The starting design is a 68-residue minibinder that rests two helices and the loop between them against a bacterial adenylyl-sulfate kinase.

Target sequence: MLDNMNKHQGFTVFITGLSGSGKSTLANNLALGLSGNRNRKVTLLDGDIVRKHLSQELGFSKEHRNVNVERVGFVASEITKHGGIAICALIAPYASSRNNNREHISRYGGYVEVYNATPIDVCENRDSKGLYAKARQGIIERFTGVNDPYEQPESPEIVIDTTHLSPDDAVHEVLTYLKQEGYID

Starting binder: MFNIDPDNISKEEALKVLEEFDKFFEEWKKGEDVPLIPPDKKNPEEARELAEKLLKILFYLADLFGNQ

The two are predicted to dock like this:
């Protein structure tokens, strides 16, 4: 009874996965689906803006990548704490920063980890921006999945593989989960 | 706190905002309940607006460092 406010509780959808796994497409489509039909205020935190300069730099250290993931997590936690929806789309390659974000955000509201598990060979074959080719040639250093590690999530709430799953079907799976868990109507 | 227009912010102002942000961020990492959003601005729209300003500043700084 006193928990009726839980139906309006803030939550974070944290989408992690390799470059080319479909994170930004899923995040943008999810934001549209949540904003337009459900009158919820959504903030999109897409790491692709930060990463657009990766090819102009030698790459980010593990420490720099973790700090950036955790800074986004802090902002997402504040959105969540105040009843908003945060959608984060980041490679976020290390389990420690993802687990830290899960722990902190869960204190204030919902935390839904979406693992875009599209296999690297599929991501690399798609390579629409040529980033994997540049990484294989040594032009890009510290590229996650090629010359830096990606630590797979152990217990994501949702696993998405875009090899054969359309963008619309991927959004549907996430929205279905959010409805089943009571985050949205 | 962050009463800055991210669309008209200098590099120096943005670095000061990041410095202030990072003070809260370091306490948050320790597990402290850090009120980044002022206590008297608790509705989701105000929280979203502040978050968007902060994100614009963080991305602006990332863009500047990426061009160095």
């Amino acid at each position: 009874m006193l928990d009726n406010m839980n139906k309006h509780q803030g939550f974070t959808v944290f989408i992690t996965g390799l470059s080319g796994s479909g994170k930004s497409t899923l995040a943008n489509n999810l934001a549209l689906g949540l904003s337009g039909n459900r009158n919820r205020k959504v903030t999109l935190l897409d790491g692709d803006i930060v990463r657009k300069h990766l090819s102009q730099e030698l790459g980010f250290s593990k420490e720099h990548r973790n700090v950036n993931v955790e800074r986004v997590g802090f902002v997402a936690s504040e959105i969540t704490k105040h009843g908003g929806i945060a959608i984060c789309a980041l490679i976020a390659p290390y389990a420690s920063s993802r687990n830290n974000n899960r722990e902190h955000i869960s204190r204030y509201g919902g935390y839904v980890e979406v693992y875009n598990a599209t296999p690297i060979d599929v991501c690399e074959n798609r390579d629409s921006k040529g980033l994997y080719a540049k990484a294989r040639q040594g032009i890009i250093e510290r590229f996650t999945g090629v010359n830096d590690p990606y630590e797979q999530p152990e217990s994501p709430e949702i696993v998405i593989d875009t090899t054969h799953l359309s963008p619309d079907d991927a959004v549907h799976e996430v929205l279905t989960y959010l409805k089943q868990e009571g985050y949205i109507d | 706190m962050f009463n800055i227009d991210p669309d008209n912010i200098s590099k120096e102002e943005a670095l000061k905002v990041l410095e202030e942000f990072d003070k809260f961020f370091e306490e948050w990492k320790k597990g402290e309940d850090v009120p980044l959003i002022p206590p008297d601005k608790k509705n989701p729209e105000e929280a979203r607006e502040l978050a968007e300003k902060l994100l614009k500043i963080l991305f602006y700084l990332a863009d500047l460092f990426g061009n160095q």

The binder's first helix gathers aromatic side chains around the target's Phe74, its loop runs past the target's Glu78 and Lys81, and its second helix stretches from the target's His82 to His53. All structures and binding effects here are computed, and none has been measured. The reference is the best design so far, initially this one.

## Trial 1: Positions 21, 22 and 42

What do F21L, D22W and K42T do together? Binder Phe21 packs against target Arg71, Phe74 and Val75, Asp22 forms a salt bridge with that arginine, and Lys42 grazes target His82.

Predicted binding is far weaker, and no reliable pose emerges. Losing both an aromatic ring and a charge pair may be responsible, but the effects cannot be separated.

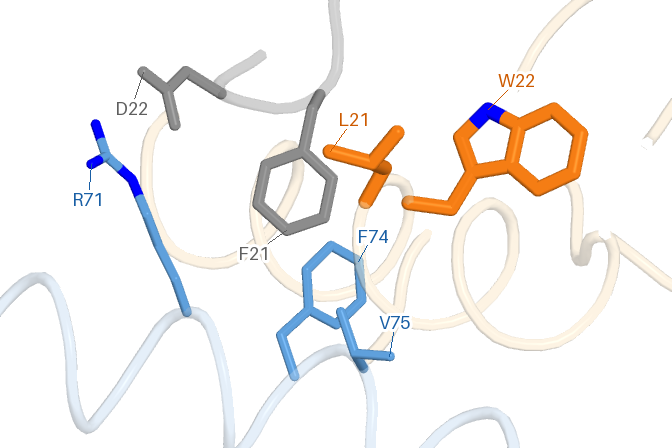
F21L and D22W overlaid on the reference pose near target Arg71, Phe74 and Val75, with old side chains gray, new ones orange and target residues blue. Here and below, any dashes link polar atoms that lie close in one sampled model; a bond that most other predictions lack is treated as absent in the text.

## Trial 2: Positions 28, 41, 45 and 63

How does the binder take W28N, K41T, E45D and D63S? Its Trp28 lies against target Gly73, Phe74 and His104, and its Asp63 hydrogen-bonds to target His53. Its Lys41 and Glu45 make only glancing contact.

The variant comes out far behind in the prediction, with its placement uncertain. One plausible cause is that small, polar asparagine cannot cover the surface that tryptophan does.

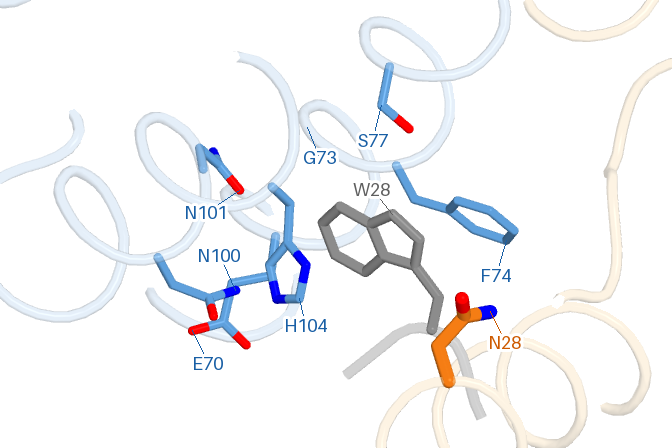
W28N overlaid on the reference pose, near target Gly73, Phe74 and His104.

## Trial 3: Positions 36, 47 and 66

What follows from L36G, A47L and G66A? Binder Leu36 packs on target Phe74 and Glu78, also bonding to the latter through its backbone. Binder Ala47 meets target His82, while Gly66 hardly reaches the target.

The set is predicted to diminish binding greatly and yields no dependable pose. Glycine may strip packing and loosen the loop, or the new leucine may crowd the histidine.

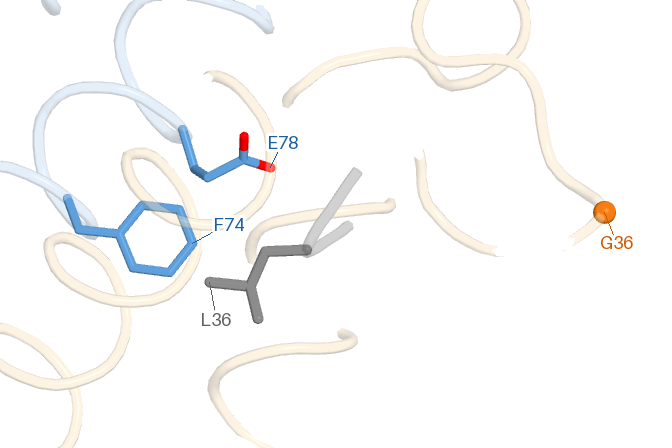
L36G overlaid on the reference pose, beside target Phe74 and Glu78.

## Trial 4: Positions 24, 35, 59 and 62

What about F24K, P35S, F59L and A62G? Binder Phe24 touches target Phe74, Pro35 skims target Glu78 and Lys81, and Phe59 and Ala62 rest on target Val50.

This design is predicted to bind better and becomes the reference. In a shifted pose, Lys24 still meets target Phe74, Ser35 hydrogen-bonds to target Lys81, Leu59 contacts target Ile49 and Val50, and Gly62 brushes target His53. The added hydroxyl and slimmer second helix may improve the fit, though no substitution can be credited alone.

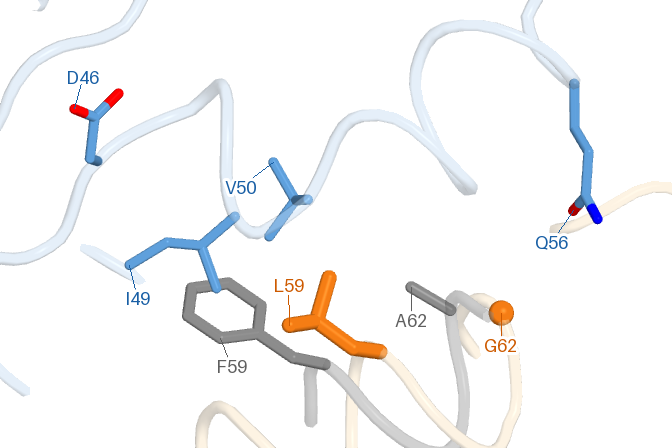
F59L and A62G near target Asp46, Ile49, Val50 and Gln56.

## Trial 5: Positions 25, 34 and 36

Where do F25I, V34Q and L36H lead? Binder Phe25 covers target Glu70, Arg71 and Phe74. Binder Val34 and Leu36 also touch Phe74, and their backbones bond to target Lys81 and Glu78 respectively.

Predicted binding is weaker. The binder moves, its Ile25 misses target Glu70, and its Gln34 and His36 give up their predecessors' contacts. More polar side chains probably suit the greasy surface of target Phe74 less well.

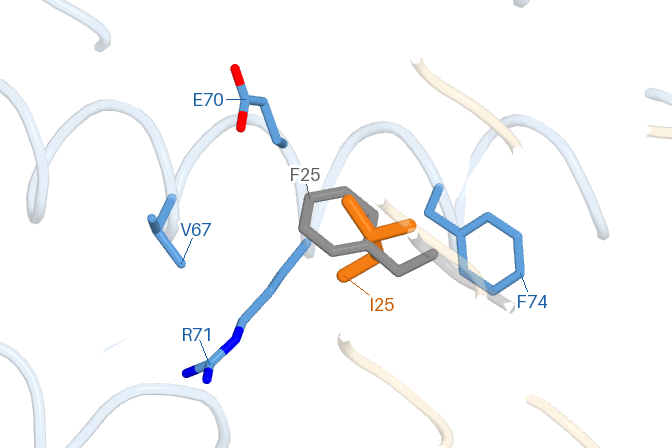
F25I beside target Val67, Glu70, Arg71 and Phe74.

## Trial 6: Position 56

Does K56E matter, given that binder Lys56 has no lasting target contact?

The charge reversal comes out behind in the prediction. Glu56 makes no lasting contact either, but the pose shifts and binder Phe21 and Asp22 let go of target Arg71. The contacts do not explain that movement.

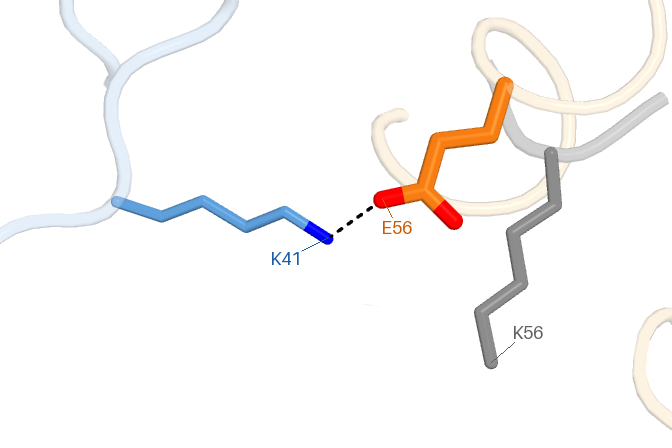
K56E near target Lys41, with the old binder overlaid on the new pose.

## Trial 7: Positions 29, 39 and 60

What changes with K29R, P39E and Y60R? Binder Lys29 grazes target Glu70 and His104, while Pro39 and Tyr60 have no steady partners.

The combination is predicted to boost binding and becomes the reference. Arg29 forms a salt bridge with target Glu70, Arg60 brushes target His53, and Glu39 stays free. As the pose shifts, binder Phe21 reaches target Leu54 and Phe25 reaches target Val67, while Asp22 loses its salt bridge. The new charge pair and wider packing may together outweigh that loss.

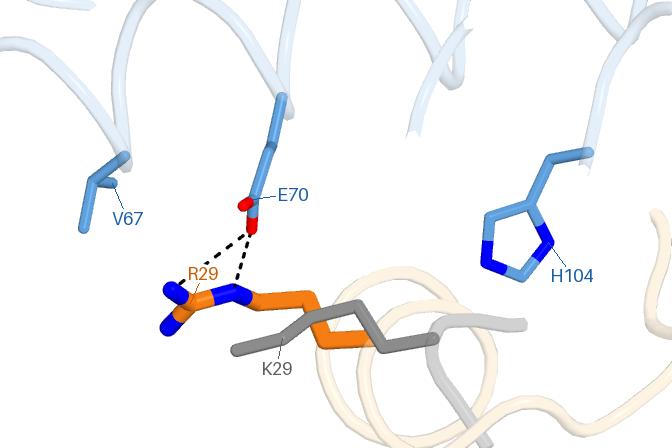
K29R near target Val67, Glu70 and His104.

## Trial 8: Position 55

What happens with L55A, where the binder's leucine presses on target Thr43, Leu45 and Val75?

Predicted binding is much stronger, making this the reference. Ala55 touches the target only lightly, but binder Ala51 and Glu52 now pack on target Ile79. Binder Arg48 gains target Gly84 while losing a hydrogen bond to the backbone of target His82. Leucine was probably too bulky, and trimming it lets its neighbors settle.

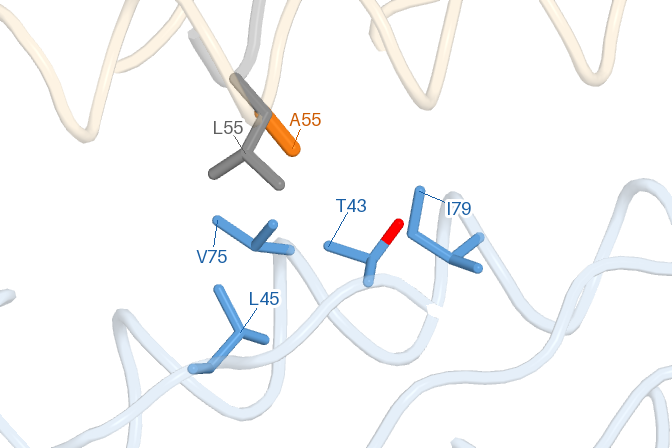
L55A among target Thr43, Leu45, Val75 and Ile79.

## Trial 9: Position 57

Does I57V make a difference, when binder Ile57 has no stable contact with the target?

Predicted binding is essentially unchanged, so the reference stays. Valine is equally uninvolved, as might be expected of a conservative substitution outside the interface.

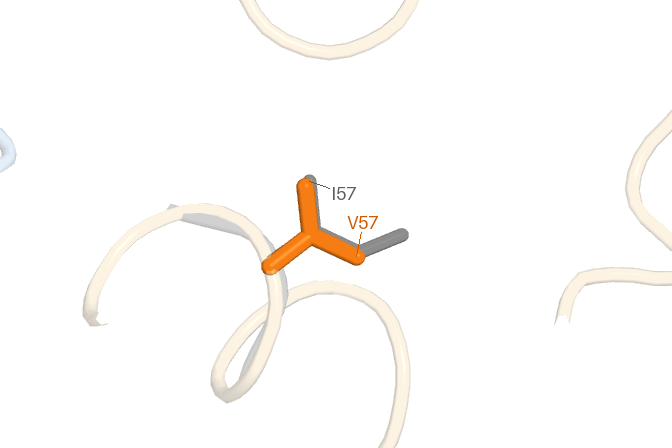
I57V, with no target residue near enough to be drawn.

## Trial 10: Position 61

How does L61R fare, replacing a binder leucine that lies against target His53 and Leu54?

It is predicted to bind much worse. Arg61 holds no steady contact in this model. A charged side chain is probably a poor replacement for compact, nonpolar leucine at this patch.

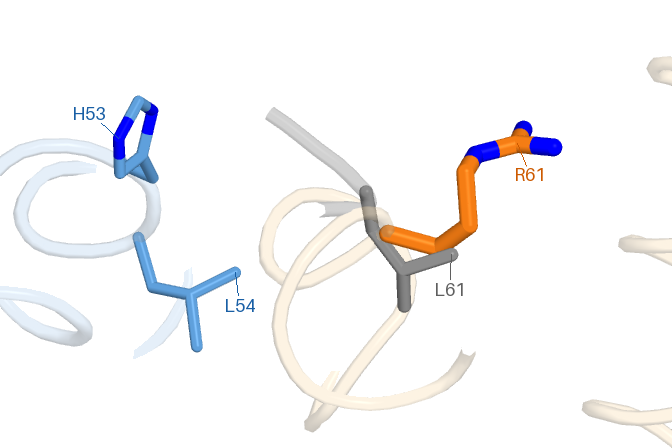
L61R beside target His53 and Leu54.

## Trial 11: Positions 18, 61 and 66

What if L61R comes with L18M and G66K? Besides the packing of Leu61, binder Leu18 grazes target Leu54, and Gly66 has no steady partner.

The variant comes out behind in the prediction. Met18 and Lys66 make no lasting contacts. This time Arg61 packs on target His53 and Leu54 and bonds to the Leu54 backbone, but it also approaches target Arg71, where repulsion may offset those contacts.

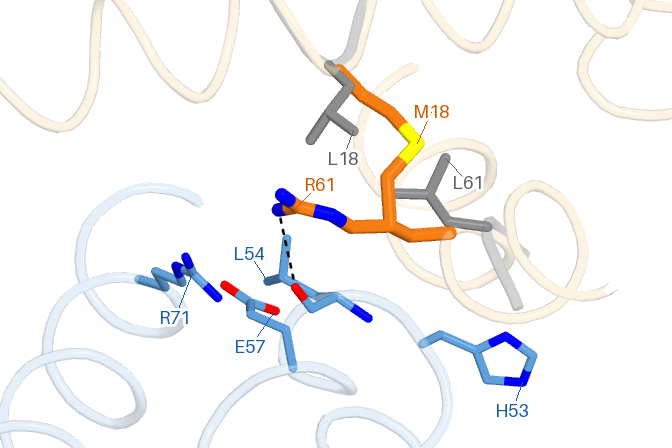
L61R and L18M near target His53, Leu54, Glu57 and Arg71.

## Trial 12: Positions 28, 48, 53 and 61

And L61R with W28Y, R48K and K53N? Binder Trp28 spans target Glu70, Gly73, Phe74 and His104, and Arg48 lies along target His82, Gly83 and Gly84. Binder Lys53 is unengaged, and Leu61 sits as before.

Predicted binding is far weaker. Lys48 keeps the arginine's contacts, but Tyr28 loses target Glu70 and Gly73. Arg61 pairs with target Glu57 yet remains near target Arg71, and the backbone bond between binder Leu58 and target Leu54 disappears. The smaller ring and the nearby like charge may both contribute.

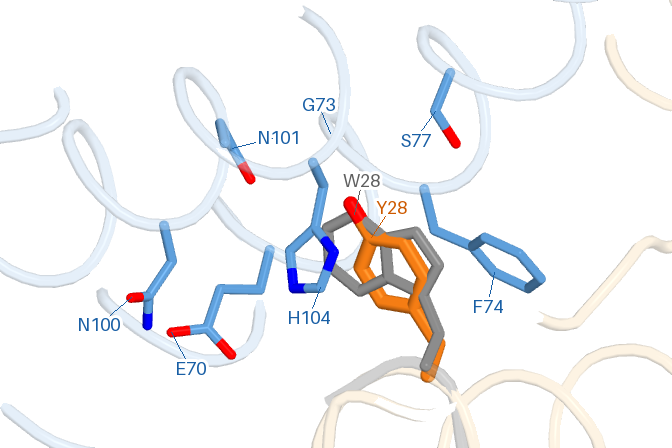
W28Y near target Glu70, Gly73, Phe74 and His104.

## Trial 13: Positions 24, 36, 61 and 68

What results from K24P, L36I, L61Q and Q68M? Binder Lys24 and Leu36 touch target Phe74, with Leu36 also bonded to target Glu78. Binder Leu61 covers target His53 and Leu54, and Gln68 is free.

These substitutions are predicted to diminish binding sharply. In an altered pose, Met68 finds target Asn68, Val72 and Leu90, but Gln61 leaves its patch and Ile36 keeps its packing without the backbone bond. Pro24 hardly meets the target and may distort the first helix.

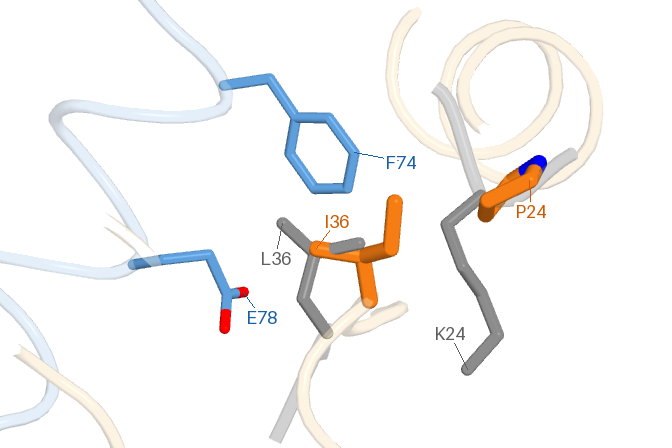
L36I and K24P near target Phe74 and Glu78.

## Trial 14: Positions 25, 36, 51 and 63

How do F25N, L36A, A51S and D63L play out? Binder Phe25 spans target Val67, Glu70, Arg71 and Phe74, and Leu36 holds target Phe74 and Glu78. Binder Ala51 meets target Ile79, and Asp63 meets target His53.

The design falls far behind in the prediction, without a trustworthy pose. Shrinking two nonpolar partners of target Phe74 at once is a likely, though unisolated, cause.

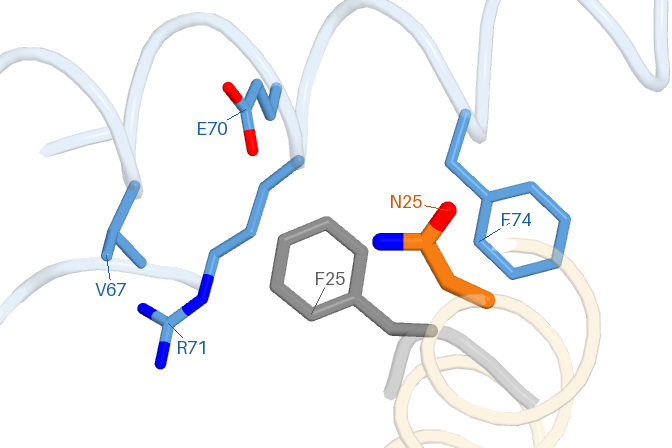
F25N overlaid on the reference pose, near target Val67, Glu70, Arg71 and Phe74.

## Trial 15: Positions 18, 22 and 33

What is the effect of L18M, D22F and D33K? Binder Leu18 brushes target Leu54, Asp22 now lacks a steady partner, and Asp33 hydrogen-bonds to target Tyr108.

Predicted binding stays about level, and the reference stands. Phe22 packs on target Leu54 and Arg71, while Lys33 loses the hydrogen bond and Met18 makes no lasting contact. The gain and losses may cancel.

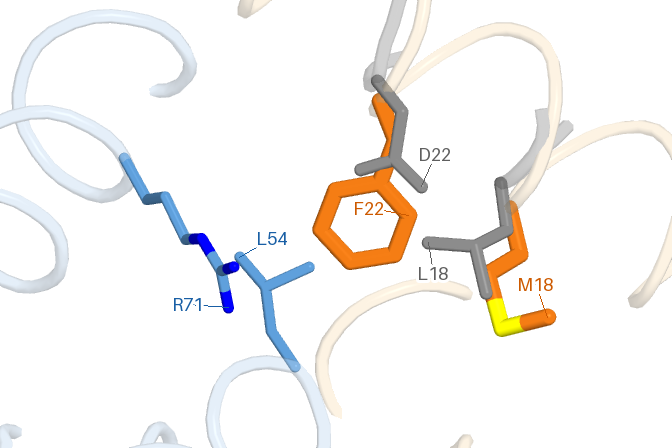
D22F and L18M near target Leu54 and Arg71.

## What this target wants

The best design comes from trial 8 and carries F24K, K29R, P35S, P39E, L55A, F59L, Y60R and A62G. It is predicted to bind far better than the start, with a confidently modelled interface.

Final binder: MFNIDPDNISKEEALKVLEEFDKKFEEWRKGEDVSLIPEDKKNPEEARELAEKLAKILLRLGDLFGNQ

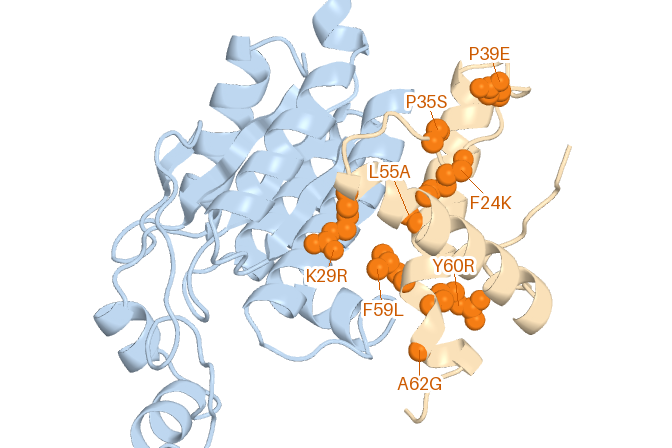
The final complex, with the target pale blue, the binder pale orange and side chains that differ from the start as orange spheres.

The predictions favor surrounding target Phe74 with large aromatics at binder positions 21, 25 and 28, plus Val34 and Leu36 on a loop whose backbone bonds to target Lys81 and Glu78. At the edge, binder Arg29 pairs with target Glu63 and Glu70, and Ser35 hydrogen-bonds to target Glu78. This evidence comes from grouped substitutions, so each position's share is uncertain.

Single substitutions give clearer guidance on the second helix. The predictions favor small alanine at binder position 55 and nonpolar leucine at 61, against target His53 and Leu54. They argue against glutamate at 56 and arginine at 61 and, more tentatively, against shrinking the aromatics or making the loop's nonpolar contacts polar.